The target is GCM10011489_32860, a small UPF0434 family protein from Actinomycetes.

Target sequence: MSQVDGQQLDERLRELLVCPQDLGPLLYVGDQLYNPRLRVAYRVDADGIPVMLINEARPVDDSEHDALLARAAATKP

Starting design, a 74-residue minibinder: SAEREALARELRARYRELVERFPELRDEAFDEALDRLSPEDFELVLRTLEGAVVRGRRYRATLVGDKIAFVPIQ

A model of the two together, with the target as the first chain:
Amino acid sequence: MSQVDGQQLDERLRELLVCPQDLGPLLYVGDQLYNPRLRVAYRVDADGIPVMLINEARPVDDSEHDALLARAAATKP
Amino acid sequence: SAEREALARELRARYRELVERFPELRDEAFDEALDRLSPEDFELVLRTLEGAVVRGRRYRATLVGDKIAFVPIQ
């Protein structure tokens, strides 16, 4: 039986996905897909489905931007 | 292999049925590039589209090089 509780984004999808706005790479941090260029974040649902709706993308301020970059760097292999 | 080709045909049939029910999901670039996508990657894309529809969200999956963008409808 597959684990489905609070599913993270599939690891292969993380490699495949680009931002629907600028078609550039995204950072996967804390169940969010973050575009550091446009400073917007897309959430990932509990079922691991990315919510790639531009009108639901959350704007990210400077403080959170720095925090997201730091978290992404800390989890980088 | 014959198994991978059978899976690819099944996934294409599922995708075709989805797009017939929801024509707005069709993407010309994705349709032209289906053969370049592995069956495993295609299944991930298809499951994402199907899951989104169940939740009242609709995406057009478009293939940009070897990457995928889920572009929202409207």
């Amino acid at each position: 039986m597959s684990q489905v509780d609070g599913q993270q984004l599939d690891e292969r999808l993380r490699e495949l996905l680009v931002c629907p706005q600028d078609l550039g790479p995204l950072l996967y941090v804390g169940d969010q897909l973050y575009n550091p260029r446009l400073r917007v974040a897309y959430r990932v649902d509990a079922d691991g489905i990315p919510v790639m709706l531009i009108n639901e993308a959350r704007p990210v301020d400077d403080s959170e931007h720095d925090a997201l970059l730091a978290r992404a760097a800390a989890t980088k292999p | 292999s014959a198994e991978r080709e059978a899976l690819a045909r099944e996934l294409r049939a599922r995708y075709r049925e989805l797009v017939e029910r929801f024509p707005e999901l069709r993407d010309e670039a994705f349709d032209e590039a289906l053969d370049r996508l592995s069956p495993e990657d295609f299944e991930l894309v298809l499951r994402t589209l199907e899951g989104a529809v169940v939740r009242g969200r609709r995406y057009r999956a478009t293939l940009v090089g070897d990457k995928i963008a889920f572009v929202p409808i409207q």

The site on the target combines a helical stretch around R12 and L16 with the loops carrying L17 to L23 and I49 to L53. Much of it is hydrophobic, with charges at residues such as R12, R43 and D47. The binder meets it mainly with its third helix and two strands.

Nothing here is measured in the lab: structures and binding effects alike are computational predictions. Each mutant is made from, and compared with, the best design so far, the incumbent.

Would swapping R to E at position 57 give the binder a firmer hold? No, the predicted hold is far weaker. The binder's R57 lies in a loop against target V51 and L53, close to the like charge of target R43. Reversing that charge looks attractive on paper, yet the mutant has no reliable bound arrangement, so there are no new contacts to explain the loss.

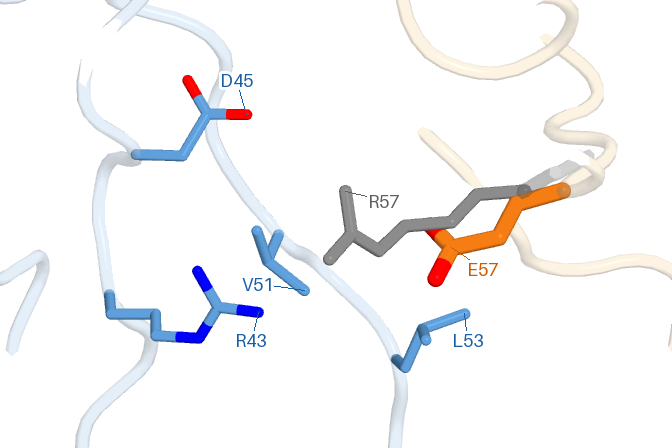
R to E at position 57, with the old side chain in gray, the new one in orange and target R43, D45, V51 and L53 in blue. Only one of the repeated predictions is pictured each time, with dashes for its possible hydrogen bonds; the discussion ignores those that don't recur across predictions.

How does affinity respond to D to L at position 66? Predicted affinity falls. Either side chain in this loop only grazes target L16, so the added hydrophobic surface finds little to cover. Elsewhere, binder L44 loses its contact with target L13, which may point to an indirect effect.

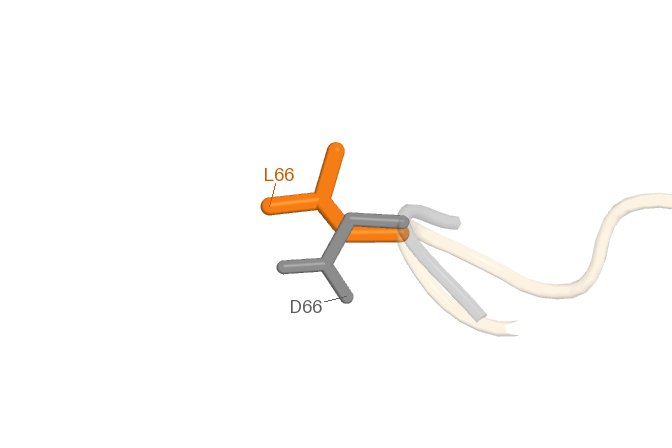
D to L at position 66, with no target residue near enough to draw.

Does P to V at position 72 improve, impair or maintain binding? It is predicted to impair it. Proline, in the second strand, rests against target L53 and I54, while valine keeps only L53. Both are small and nonpolar, but the ring's shape seems better suited to reaching I54.

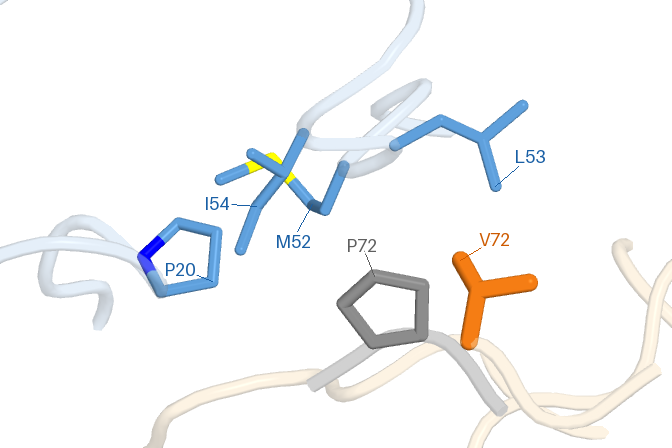
P to V at position 72, with target P20, M52, L53 and I54.

With F to L at position 70, would the binder grip more firmly? Yes, the modelled grip is firmer, and this mutant becomes the incumbent. Both residues sit against target L17 and M52, so the contacts alone don't explain the gain. Perhaps the smaller, more flexible leucine settles among these hydrophobic side chains more easily than a flat ring.

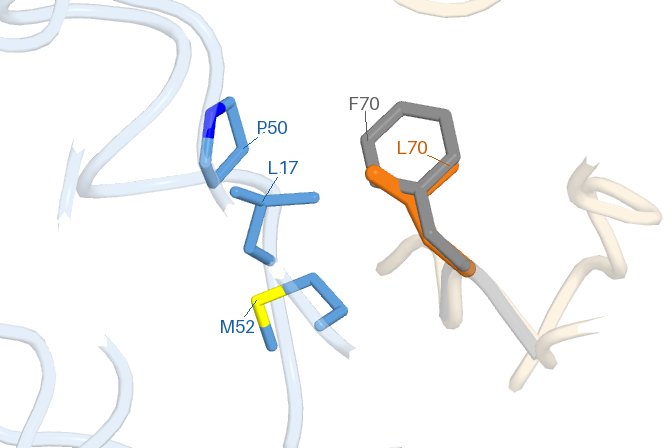
F to L at position 70, with target L17, P50 and M52.

What happens to affinity with A to T at position 52? Predicted affinity drops. Like alanine, threonine merely brushes target I49, and binder V64 loses its contact with target V18. Threonine branches close to the backbone, which tends to be awkward in a helix and may be so here in the third one.

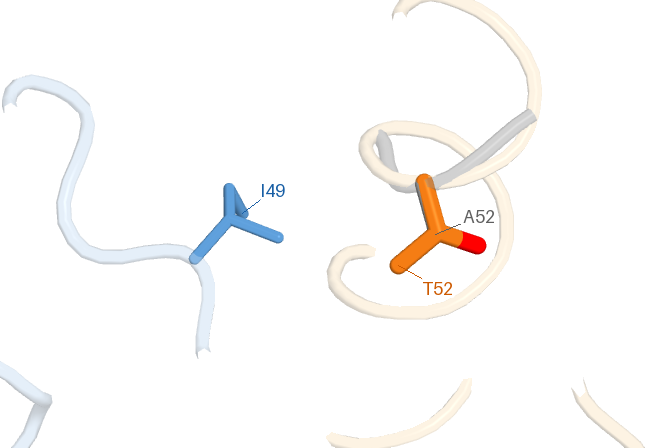
A to T at position 52, with target I49.

Is D to A at position 41 likely to help binding, hurt it or leave it alone? It is predicted to hurt badly. From the third helix, aspartate forms a salt bridge with target R12 and lies against both R12 and L16. Alanine keeps only the L16 contact. Nearby, binder L44 trades target D10 and R12 for L9, suggesting that the charge pair also helps position this part of the interface.

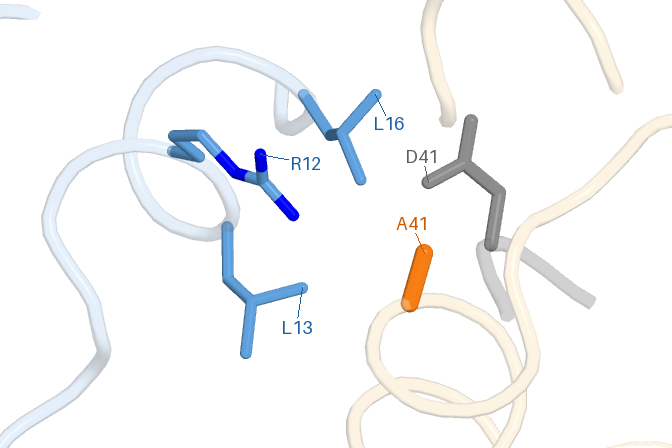
D to A at position 41, with target R12, L13 and L16.

Would A to Y at position 69 tighten the hold? No, the computed hold is much looser. Alanine, in the second strand, just skims target V18 and L23. With tyrosine there, no convincing complex emerges. A light contact need not mean spare room, and the large ring probably crowds the target loop.

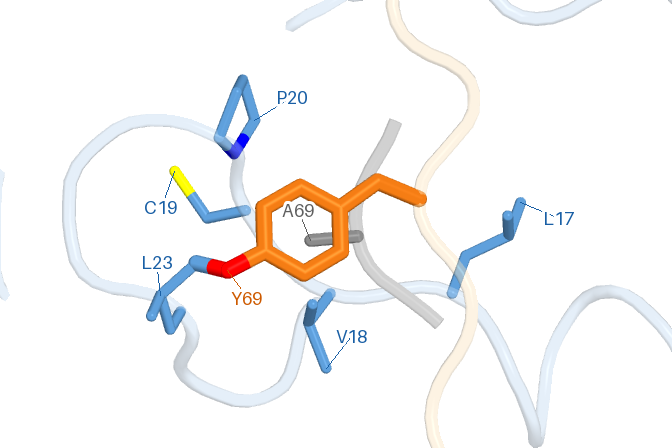
A to Y at position 69, with target L17, V18, C19, P20 and L23.

Which way does affinity move with E to A at position 17? Predicted affinity rises, and the swap joins L70 in the incumbent. This position in the binder's first helix has no lasting contact with the target before or after, so the interface offers no explanation. Alanine favors helices and might steady the binder's own fold.

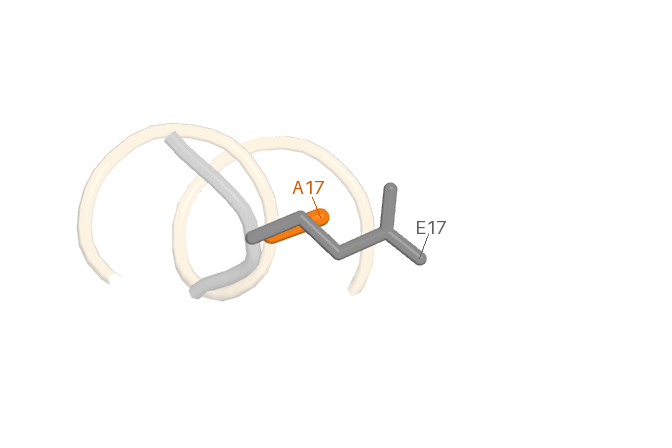
E to A at position 17, with no target residue close enough to show.

Do A to S at position 52, A to V at position 69 and L to F at position 70 together improve, impair or maintain binding? They are predicted to impair it severely. Serine still only brushes target I49, but valine now presses on target P20 and L23, and phenylalanine adds target P50 to L17 and M52. Binder R55 and I68 also gain packing against target D47 and L16, respectively, while binder V64 loses target V18 and L23. New contacts evidently need not mean a better fit, though this mutant cannot single out a culprit.

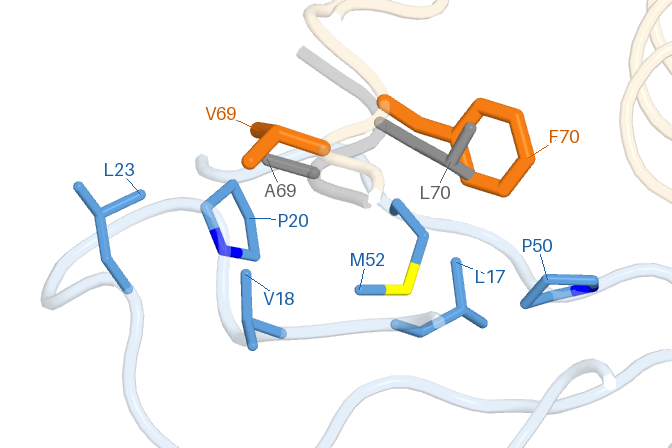
L to F at position 70 and A to V at position 69, with target L17, V18, P20, L23, P50 and M52.

Would the binder hold on more firmly with V to M at position 64? No, it is expected to hold less firmly. Valine, in the first strand, touches target V18 and L23, whereas methionine keeps only L23. A compact, branched side chain appears to cover this patch better than a long one.

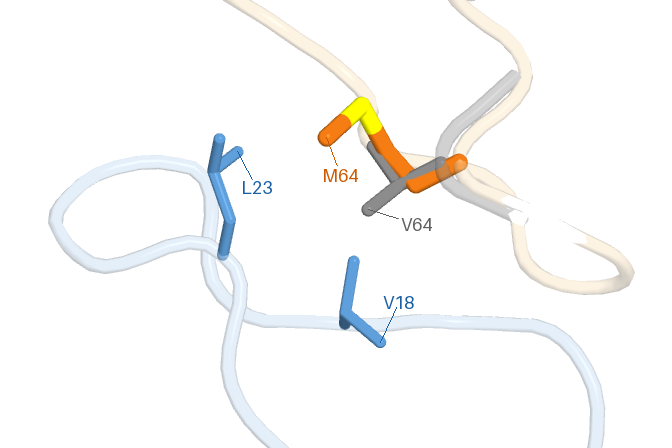
V to M at position 64, with target V18 and L23.

What does L to E at position 70 do to affinity? Predicted affinity falls steeply. Leucine nestles against target L17 and M52, and the glutamate mutant cannot be placed on the target with confidence. The likely reason is the cost of taking a charge out of water and setting it among hydrophobic side chains.

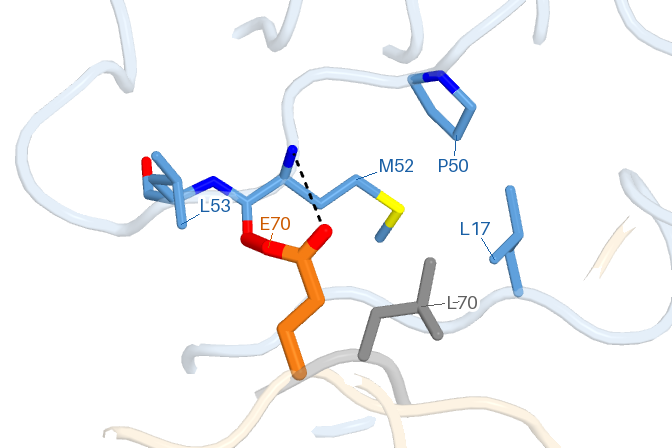
L to E at position 70, with target L17, P50, M52 and L53.

Does L to F at position 70, on its own, strengthen, weaken or preserve binding? It weakens predicted binding, in agreement with the earlier swap in the other direction. The ring keeps target L17 and M52 and also reaches L13, but binder T48 loses target L13 and binder I68 loses target L17. The extra bulk seems to come at its neighbors' expense.

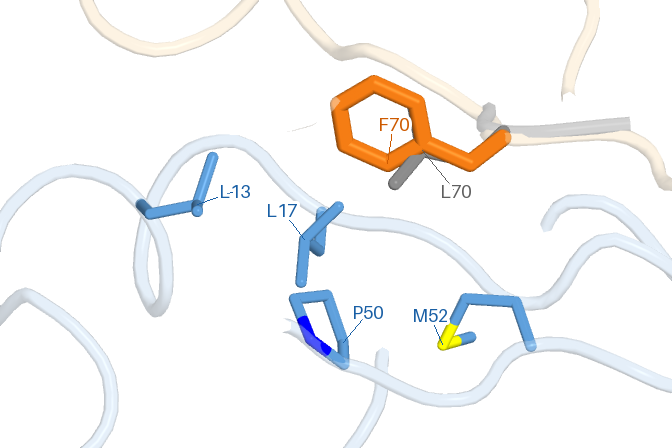
L to F at position 70, with target L13, L17, P50 and M52.

Would R to H at position 55, K to I at position 67 and L to K at position 70 make for a firmer grip? No, the predicted grip is far weaker, with no dependable binding geometry. In the incumbent, R55 forms a salt bridge with target D47, while K67 hydrogen-bonds to the backbone of target E15 and lies along L16 and V18. The swaps probably give up those polar links and bring a charge to target L17 and M52, but their effects cannot be separated.

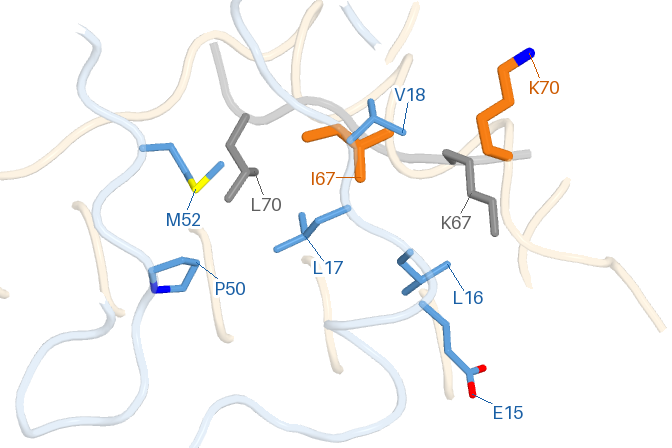
K to I at position 67 and L to K at position 70, overlaid on the earlier design's pose, with target E15, L16, L17, V18, P50 and M52.

How does affinity change with I to N at position 68? Computed affinity drops sharply, and the mutant finds no well-defined place on the target. The backbone of binder I68 hydrogen-bonds to the backbones of target L16 and V18, while its side chain leans on target L17. Asparagine is polar and less at home in a strand, so it may undermine both the packing and the pairing.

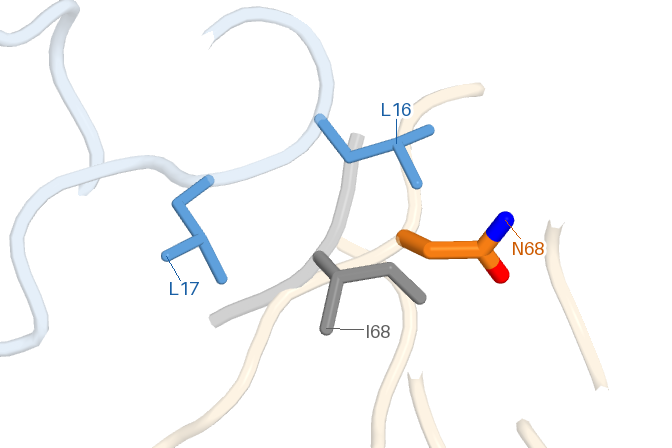
I to N at position 68, overlaid on the earlier design's pose, with target L16 and L17.

Is binding improved, impaired or maintained by D to L at position 41, R to W at position 55 and I to L at position 68? It is predicted to be greatly impaired, and no trustworthy complex results. The swaps remove the charges that pair with target R12 and D47 and reshape the side chain beside target L17. The alanine mutant at position 41 makes the loss of aspartate a suspect, but all three could contribute.

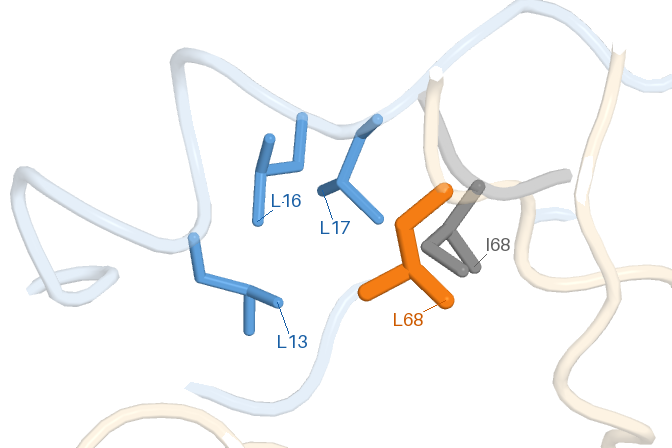
I to L at position 68, with target L13, L16 and L17.

Would L to M at position 25, F to Y at position 42 and A to S at position 52 hold the target more firmly? Yes, the predicted hold is firmer, and all three pass into the incumbent. Positions 25 and 42 make no persistent target contact in either design, and serine grazes target I49 as alanine does. Elsewhere, binder P72 picks up contact with target I54. A subtle adjustment of the fold is plausible, but no single swap can take the credit.

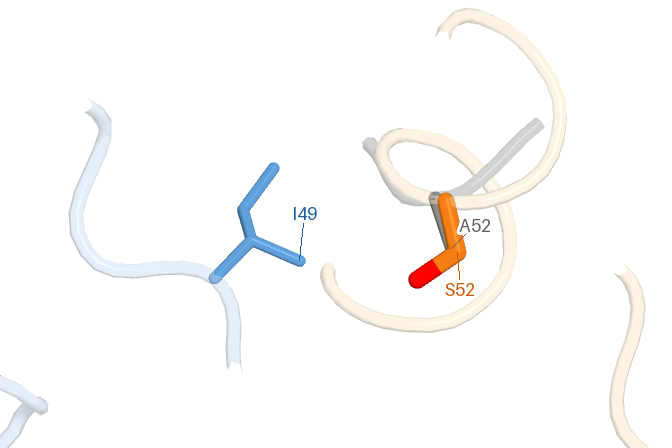
A to S at position 52, with target I49.

Where does affinity go with S to I at position 52, A to Y at position 69 and Q to L at position 74? Predicted affinity plunges, and the binder's placement becomes uncertain. In the incumbent, S52 lightly touches target I49, A69 skims target V18 and L23, and Q74 has no stable partner on the target. Tyrosine at 69 is similarly disruptive alone in an earlier incumbent, so it may be enough here, leaving the roles of the other swaps unknown.

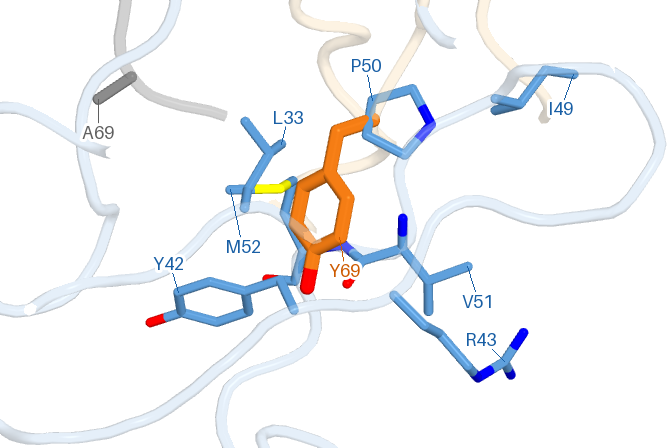
A to Y at position 69, overlaid on the earlier design's pose, with target residues including R43, I49, P50, V51 and M52.

The best design overall carries E to A at position 17, L to M at 25, F to Y at 42, A to S at 52 and F to L at 70. It is predicted to bind far better than the starting design, with a confidently modelled interface.

Final sequence: SAEREALARELRARYRALVERFPEMRDEAFDEALDRLSPEDYELVLRTLEGSVVRGRRYRATLVGDKIALVPIQ

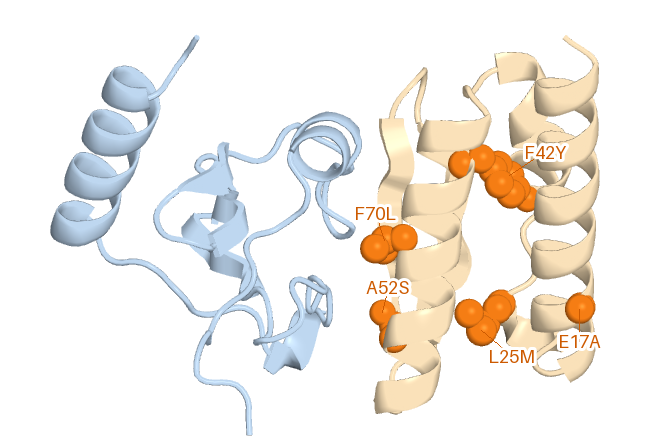
The whole final complex, with the target in pale blue, the binder in pale orange and the side chains that differ from the start as orange spheres.

Against this target, the predictions favor a binder strand that pairs with the backbone of target L16 and V18, supported by modestly sized hydrophobic side chains. Binder I68 covers target L17, L70 meets target L17 and M52, P72 meets target L53 and I54, and V64, from the other strand, meets target V18 and L23. At position 70, leucine is preferred to phenylalanine.

They also favor keeping an acid at binder position 41, opposite target R12, and arginine over glutamate at 57. The final model has further support from binder R55, which forms salt bridges with target D45 and D47, and K67, which hydrogen-bonds to the backbone of target E15, though neither is swapped alone. Binder L44 and T48 against target L13, and Y59 bonded to the backbone of target M52, go untested.

The predictions argue against charge at binder position 70, asparagine at 68, a bulky ring at 69, methionine at 64, leucine at 66 and valine at 72. Position 52 fares best when small, as alanine or serine. Extra bulk at the interface is not rewarded in these mutants, while changes away from it, such as alanine at binder position 17, can still raise predicted affinity.